Fitting a nanobody to a YhzD-like protein

How does a binder grip a patch of protein where greasy side chains, positive charges and exposed backbone lie side by side? The first call for nonpolar cover, the second for polar partners, and the third for hydrogen bonds at the right distance and angle. A YhzD-like protein from Laceyella presents all three along its strands and loops.

The target sequence is: MYHMTVYSENGEVLIDQAVEAATDAAAKQEAHRLLQEKGYETKPHRVFHRTGRLVMFKPHQFDTKTSKATI

The starting nanobody is: QVQLQESGGGLVQAGGSLRLSCAVSGSTSNIASTGWYRQAPGKQREFVASIFTDGFLRYRDSVKGRFTISRDNAKNTVYLQMNSLKPEDTAVYYCNADTVDFRTGSAEEQYWGQGTQVTVSS

This is the structural model for those sequences.
């Protein structure tokens, strides 16, 4: 079991759903499919395994270098 | 390539507080998040909290409101402030770093510290 969240540039949740997959590779494939289907490839997103392991990460892009305030 | 060194564990009475530290060194440019897991005897290791490069915070539900994760970038150190400790918080706490290839967004290796014991007595 994996979980995916996708955010707008303003921090609104666009996707917040489980991803059914047996492996990290399968979870990444399904996540990419959902991102493409919705046109969200460039939006901030995260995919986690149920154990907490990070699988995919795209950070918020607004002033992301050093500022905590951007999120 | 990434080294993690925990400190701050110990024995504390229920209701007490501890602050864990994790010093991060080595090749740190690919770190996406630094955080904490814990493992009690006879149980599986479980996620506790993490902090991401963009400031995003994650907490296990059972510690929300009691634990606070933070980062001091000047010291390359992540902290876990643990308040209102309960006997069920007793475990070895491990610092963890998740890395990612930022070009693809795909996770790479995880790194782990050696762990620090936290014991909460009733």
């Amino acid at each position: 079991m994996y979980h995916m969240t996708v955010y707008s540039e303003n921090g609104e949740v666009l996707i917040d759903q489980a991803v059914e997959a047996a492996t990290d590779a399968a979870a990444k494939q399904e996540a990419h499919r959902l991102l493409q289907e919705k046109g969200y490839e460039t939006k901030p997103h995260r995919v986690f395994h149920r154990t907490g392991r990070l699988v995919m990460f795209k950070p918020h892009q607004f002033d992301t270098k050093t500022s905590k305030a951007t999120i | 390539q990434v080294q993690l060194q925990e400190s701050g564990g110990g024995l504390v009475q229920a209701g007490g507080s501890l602050r864990l530290s994790c010093a991060v060194s080595g090749s740190t440019s690919n770190i996406a998040s630094t955080g904490w897991y814990r493992q009690a005897p006879g149980k599986q290791r479980e996620f506790v909290a993490s902090i991401f490069t963009d400031g995003f915070l994650r907490y296990r539900d059972s510690v929300k409101g009691r634990f606070t994760i933070s980062r001091d970038n000047a010291k390359n150190t992540v902290y876990l402030q643990m308040n209102s400790l309960k006997p069920e918080d007793t475990a070895v706490y491990y610092c963890n770093a998740d890395t990612v290839d930022f070009r693809t967004g795909s996770a790479e290796e995880q790194y782990w510290g050696q762990g620090t014991q936290v014991t909460v007595s009733s």

Numbering runs sequentially along each chain, without an antibody scheme. All structures and binding outcomes here are computer predictions, and none has been measured.

At the start, the binder's CDR2 loop lies against target R46, F48, L54 and F57. Its CDR3 loop follows the target's backbone from L54 to F57, while framework residues Y37 and F47 meet target G52. Each step mutates the parent, meaning the best design so far. Mutations always refer to the binder.

Problem. What does F102I, in CDR3, do to predicted binding?

Solution. The variant ranks lower, and the parent stays. Binder F102 rests on target F57 and P59, whereas isoleucine finds no lasting contact. Both are hydrophobic, so the reach and flat face of a ring probably matter here.

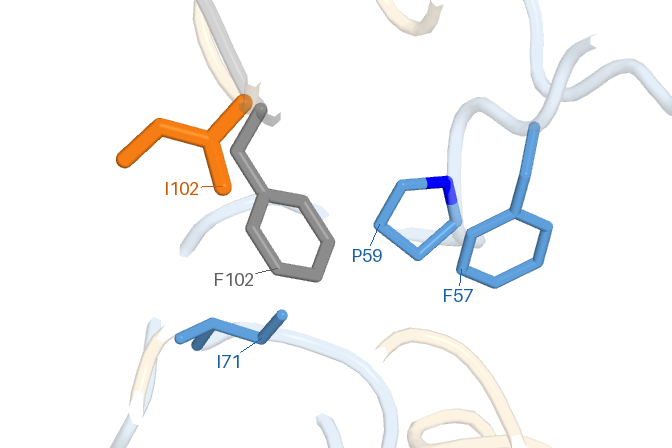
F102I beside target F57 and P59, with the old side chain gray, the new one orange and target residues blue. These views use one predicted model apiece and draw its polar contacts as dashes; the description keeps to bonds found in a majority of the models.

Problem. How does R58Y/D98E/G105N fare, spanning CDR2 and CDR3?

Solution. It comes out ahead in the prediction and becomes the parent. Binder R58 touches target F48 and hydrogen-bonds to the backbone of G52. Tyrosine keeps the F48 contact, bonds to target R46 instead, and reaches A69 and I71. Binder E98 bonds to the target L54 backbone just as aspartate does. Binder N105 preserves the backbone pairing with target F57 and adds side-chain contact with F57 and K58.

Elsewhere, binder F56 gains target Y7 and H60, and binder A107 gains target L54. Broader packing and one less positive charge near target R46 could both help, but the credit belongs to the set.

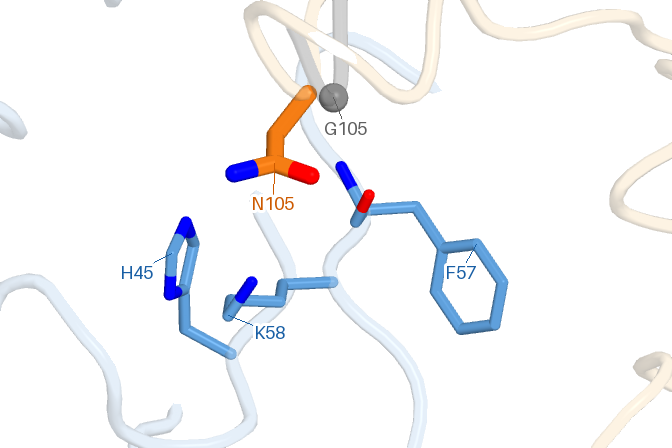
G105N with target H45, F57 and K58.

Problem. What follows from F52W/T53D, at neighboring CDR2 positions?

Solution. Predicted affinity decreases sharply, and the pair is dropped. In the parent, binder F52 nestles among target F48, L54 and F57, while binder T53 only grazes F57 and P59. The variant cannot be placed reliably. A bulkier ring or a charge beside nonpolar surface might be responsible, and this step cannot separate them.

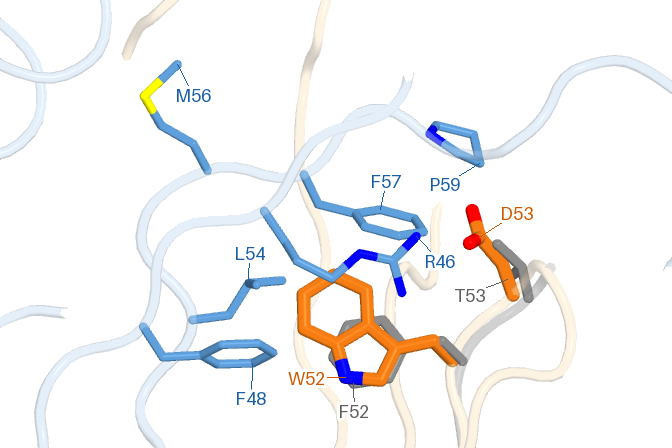
F52W/T53D overlaid on the parent's pose, near target F48, L54, F57 and P59.

Problem. Where does E98W, in CDR3, rank against the parent?

Solution. It ranks far lower and is discarded. Tryptophan lies against target R53 and L54 but loses glutamate's hydrogen bond to the L54 backbone. The binder also shifts: its Y37 bonds to target T51 in place of G52, and its D54 lets go of target P59 and the H60 backbone. The added bulk seems a poor exchange for a well-placed hydrogen-bond acceptor.

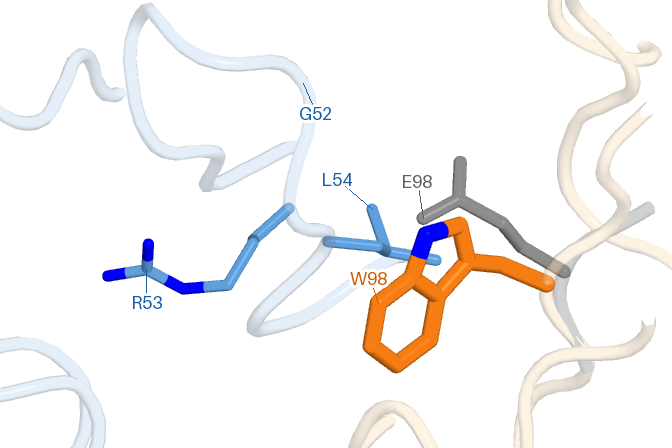
E98W with target G52, R53 and L54.

Problem. What is the effect of E98D/F102Y/A107G, all in CDR3?

Solution. The combination is predicted to impair binding greatly, so the parent stands. Binder D98 still bonds to the target L54 backbone, and binder Y102 still covers target F57 and P59. Glycine at 107 keeps the backbone pairing with target V55 but loses alanine's packing against L54 and V55. The missing methyl group and a floppier loop are plausible causes, although undoing D98E may also contribute.

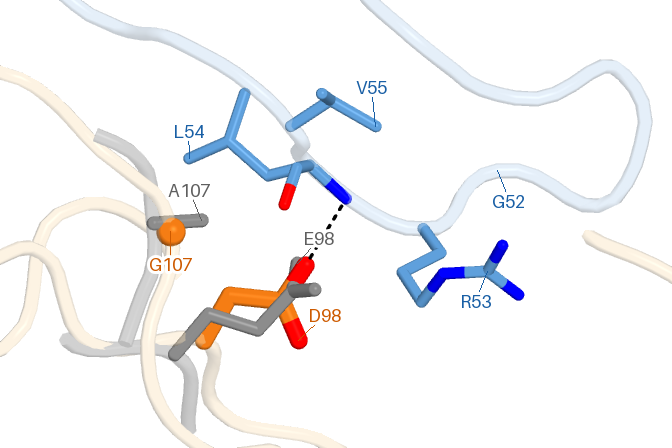
A107G and E98D alongside target R53, L54 and V55.

Problem. How does the prediction respond to D54Y/F56R/N105E, across CDR2 and CDR3?

Solution. The variant falls far behind and is set aside. It has no dependable pose, so only the parent's contacts can guide us. Binder D54 forms a salt bridge with target R46 and a hydrogen bond to the H60 backbone, binder F56 leans on target Y7, R46 and H60, and binder N105 lies along target F57 and K58. Removing a negative charge near target R46 while adding a positive one is a likely source of trouble.

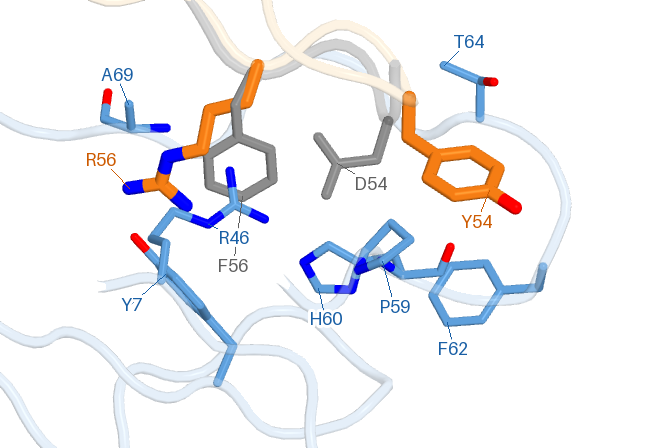
D54Y and F56R superimposed on the parent's pose, near target Y7, R46, P59 and H60.

Problem. What happens with E98I, in CDR3?

Solution. Predicted affinity drops steeply, and glutamate stays. Isoleucine touches target L54 but cannot hydrogen-bond to its backbone, and binder F52 slips from target F48 toward R46. Two hydrophobic residues of different size now share the same loss, which suggests that the backbone bond is what position 98 needs to supply.

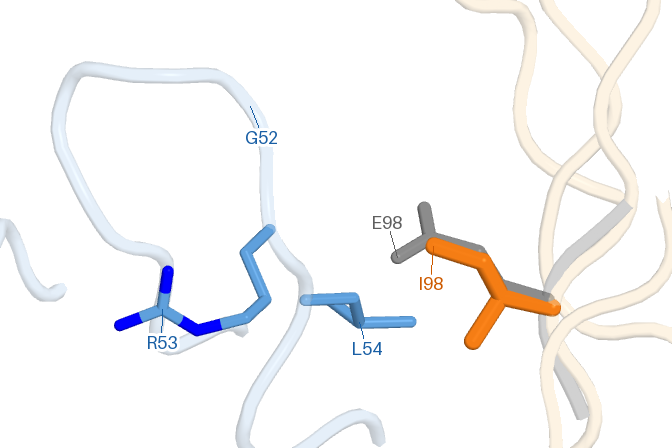
E98I next to target G52, R53 and L54.

Problem. How does T53V/D54L/L57F, within CDR2, compare with the parent?

Solution. It ranks much lower and is not kept. No trustworthy pose emerges. In the parent, binder T53 only brushes the target, as does binder L57 near target S67 and A69. Binder D54 is far more involved, and leucine can reproduce neither its salt bridge to target R46 nor its side-chain hydrogen bonding. That makes D54L the leading suspect, though it is not tested alone.

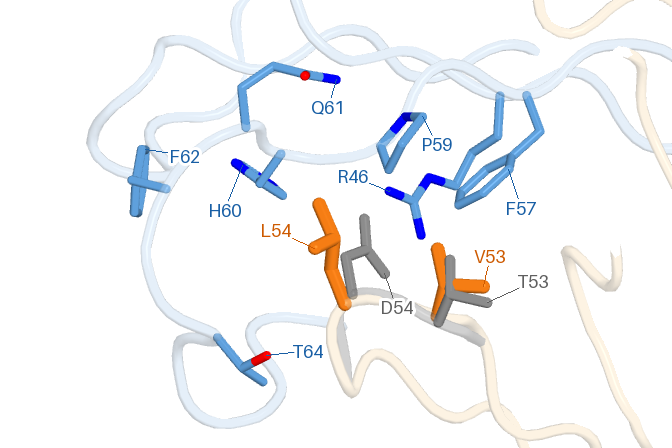
D54L and T53V laid over the parent's pose, near target R46, F57, P59 and H60.

Problem. What comes of F56E/F102Y, with one mutation in CDR2 and one in CDR3?

Solution. Predicted affinity increases, and both mutations pass into the new parent. Binder E56 gives up the ring's packing on target Y7 and R46, but stays against H60 and hydrogen-bonds to it. Binder Y102 covers target F57 and P59 as phenylalanine does. The gain comes even though binder Y58 loses its bond to target R46.

A polar residue may suit the arginine and histidine around position 56, but either mutation could be responsible. We also learn that tyrosine at 102 is acceptable, making it a less likely cause of the setback with E98D/F102Y/A107G.

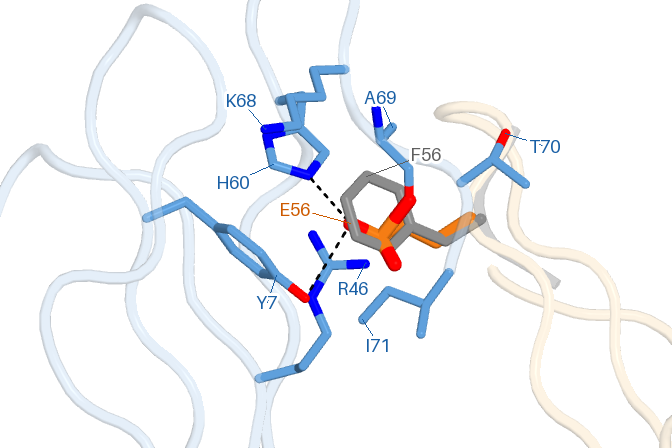
F56E among target Y7, R46 and H60.

Problem. Where does D54T/E56D/S106G, in CDR2 and CDR3, leave the design?

Solution. It comes out far behind in the prediction, and the parent is retained. The binder adopts a different pose. Its T54 merely skims target L54, with the salt bridge to R46 and the bond to the H60 backbone gone. Binder D56 fails to hold target H60, and binder G106 loses serine's faint contact with target K28 and V55. Suspicion again falls on replacing binder D54, again in the company of other mutations.

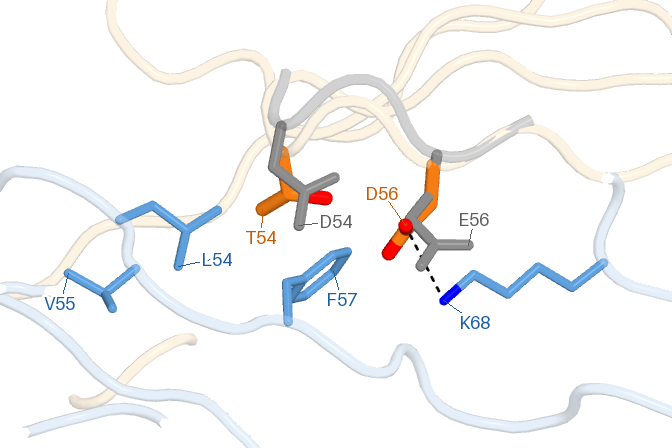
D54T and E56D, with the old binder overlaid on the new pose, near target L54, V55 and F57.

Problem. What does the single CDR2 mutation E56S do?

Solution. It is predicted to improve binding and is carried forward. Serine trades glutamate's contact with target H60 for a hydrogen bond to R46, and binder Y58 recovers its own bond to that arginine. Target R46 now meets binder D54, S56 and Y58 together. Position 56 evidently needs no negative charge, and a small hydroxyl side chain may leave its neighbors room to settle.

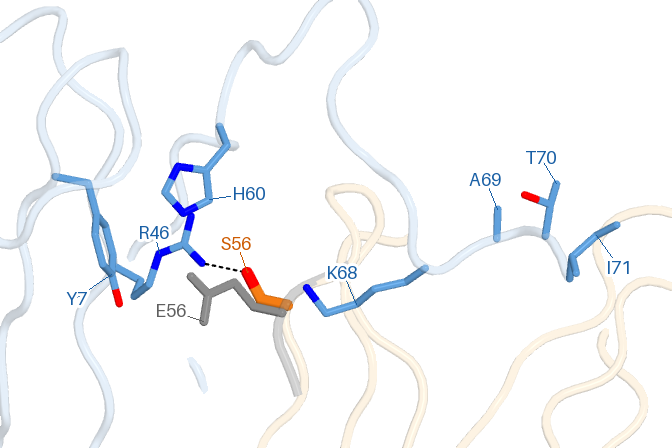
E56S with target Y7, R46 and H60.

Problem. How does Y58F, in CDR2, fare?

Solution. It ranks far lower, so tyrosine remains. Without the hydroxyl, the ring loses both its hydrogen bond to target R46 and its packing on F48, and simply rests against the arginine. The hydroxyl probably helps seat the ring. The bond alone may not explain so large a loss, since F56E/F102Y advances without it.

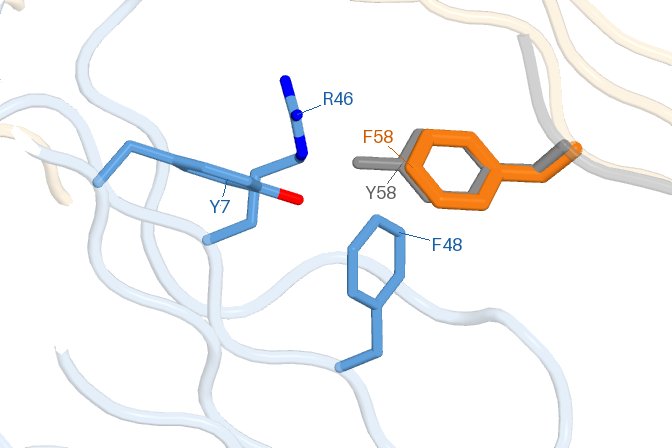
Y58F beside target Y7, R46 and F48.

Problem. What is the predicted effect of S106D, in CDR3?

Solution. The ranking is essentially unchanged, and the parent keeps its serine. That serine only grazes target K28 and V55, whereas aspartate lies against K28 and hydrogen-bonds to target H32. Perhaps the new interactions just repay the cost of taking a charged group partly out of water. An extra contact need not be a net gain.

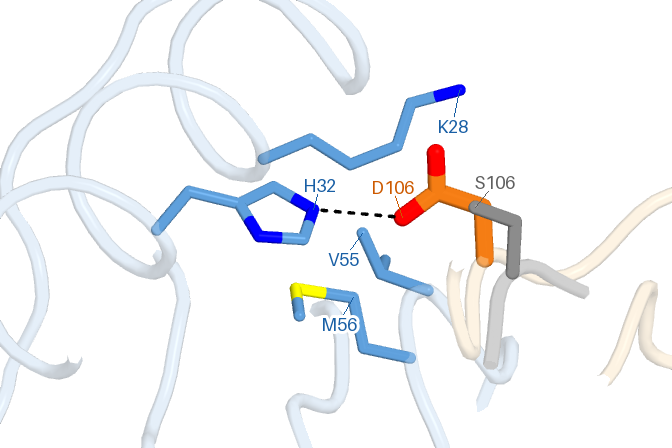
S106D near target K28, H32 and V55.

Problem. What results from F52I/Y58E/A107M, across CDR2 and CDR3?

Solution. Predicted affinity decreases greatly, and none of the mutations is kept. The variant's placement is too uncertain to read contacts from. It removes binder F52 and Y58, the rings that meet target F48, and puts a long side chain where binder A107 sits against target L54 and V55. Any of these could upset the fit.

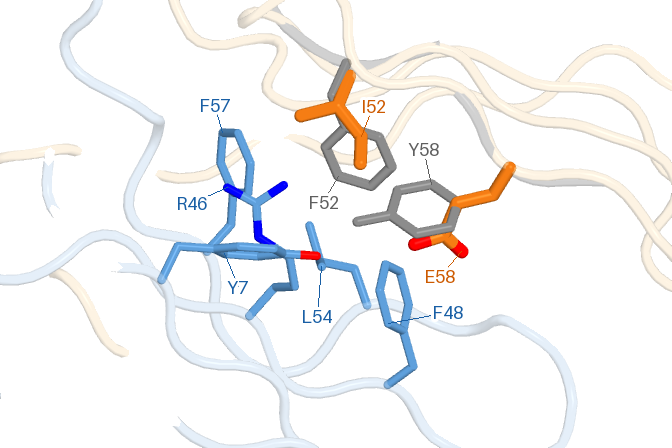
F52I and Y58E superimposed on the parent's pose, near target R46, F48, L54 and F57.

Problem. How does F52Y, in CDR2, compare?

Solution. It comes out behind in the prediction, and phenylalanine stays. Tyrosine keeps target L54 and F57 and gains a hydrogen bond to R46, but loses F48. The hydroxyl may draw the ring toward the arginine and out of its nonpolar seat. The group that serves binder position 58 is thus a liability at 52.

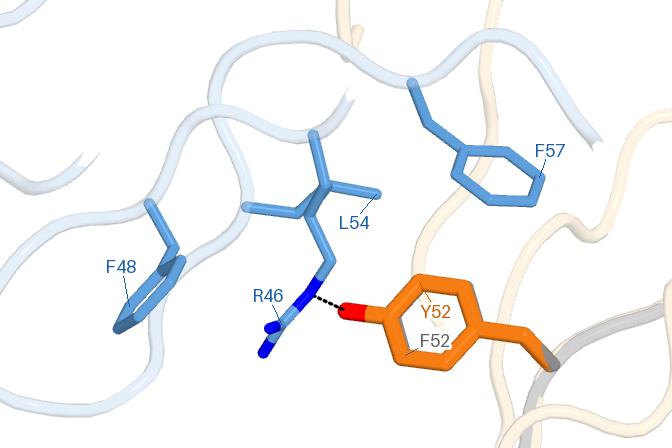
F52Y among target R46, F48, L54 and F57.

Problem. What does V100N, in CDR3, do to the ranking?

Solution. The variant ranks much lower and is dropped. Binder V100 packs against target F57, but with asparagine the binder takes another pose, in which this residue only skims target F48. The two side chains are similar in size, so the likely difficulty is a polar amide where the target's ring favors a nonpolar partner.

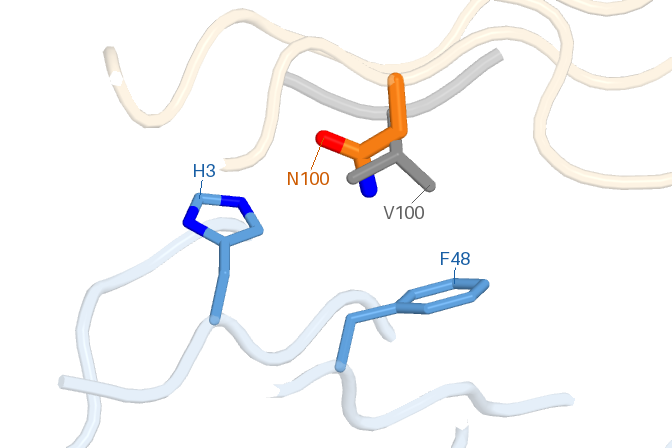
V100N, with the old binder overlaid on the new pose, near target H3 and F48.

Problem. What happens with F52W on its own, in CDR2?

Solution. It is predicted to impair binding severely, and the parent holds. Tryptophan touches the same target F48, L54 and F57, yet the pose shifts: binder F47 leaves target G52, and binder D54 leaves target F57. The larger ring appears to fit only by displacing its neighbors. It could therefore account for much of the earlier loss with F52W/T53D, although that parent differs.

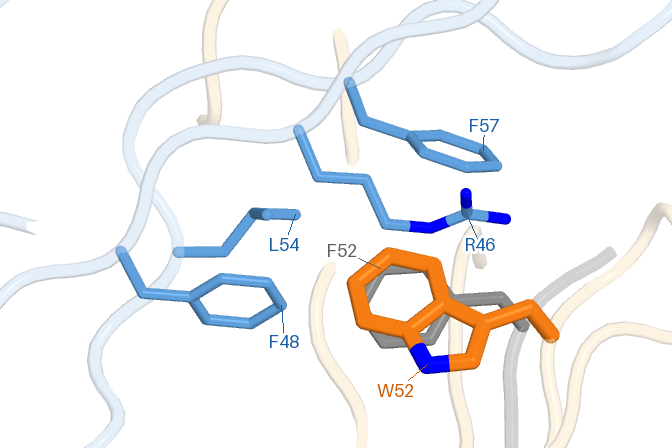
F52W with target R46, F48, L54 and F57.

Problem. Where does A107W, in CDR3, rank?

Solution. It ranks far below the parent and is not adopted, with no reliable pose to inspect. Binder A107 tucks against target L54 and V55 while pairing backbone to backbone with V55. Such a close approach probably leaves no room for tryptophan. The variants containing glycine or methionine here also fare badly, though both carry other mutations.

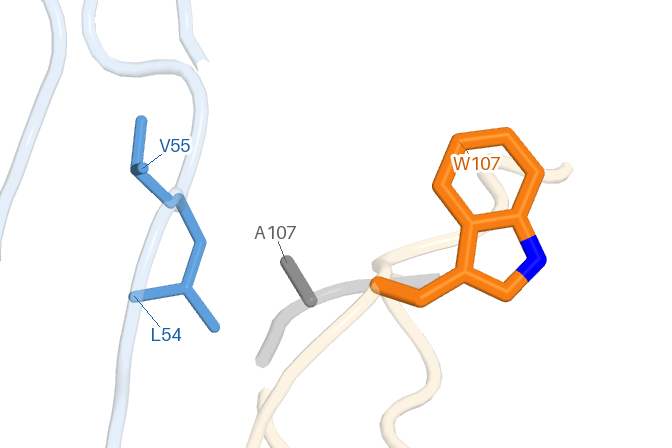
A107W laid over the parent's pose, beside target L54 and V55.

The best design overall is the one produced by E56S. It differs from the start by F56S/R58Y/D98E/F102Y/G105N, ranks far higher, and has a confidently predicted interface.

Its sequence is: QVQLQESGGGLVQAGGSLRLSCAVSGSTSNIASTGWYRQAPGKQREFVASIFTDGSLYYRDSVKGRFTISRDNAKNTVYLQMNSLKPEDTAVYYCNAETVDYRTNSAEEQYWGQGTQVTVSS

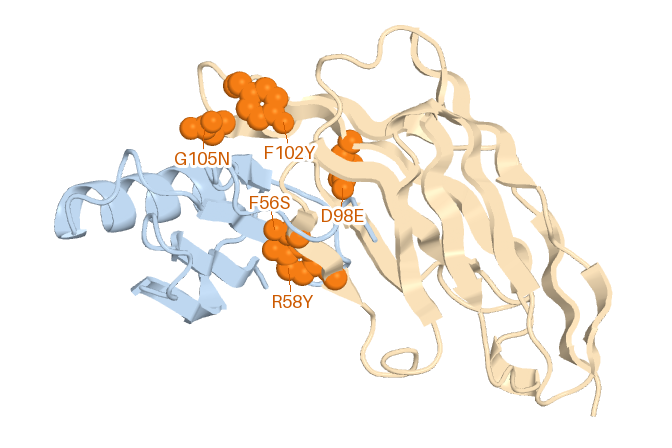
The whole final complex, with the target pale blue, the binder pale orange and side chains that differ from the start as orange spheres.

What, then, does this target want from a binder? Over target F48, L54 and F57, the predictions favor nonpolar side chains of well-matched size: phenylalanine at binder position 52, valine at 100, and an aromatic ring at 102 that also covers target P59. Around target R46, they favor polar partners: aspartate at binder position 54, a small serine at 56, and tyrosine with its hydroxyl at 58. The case for that aspartate rests on its contacts and on combined mutations.

Along the target's exposed backbone, the predictions favor a carboxylate at binder position 98 bonding to target L54, with binder N105 and a compact A107 pairing with target F57 and V55. Framework Y37 and F47 support the interface at target G52, while position 106 accepts serine or aspartate about equally.

The changes to avoid, by these predictions, are extra bulk at binder positions 52 and 107, hydrophobic replacements at 98, a polar amide at 100, and loss of the hydroxyl at 58, the ring at 102 or, probably, the aspartate at 54.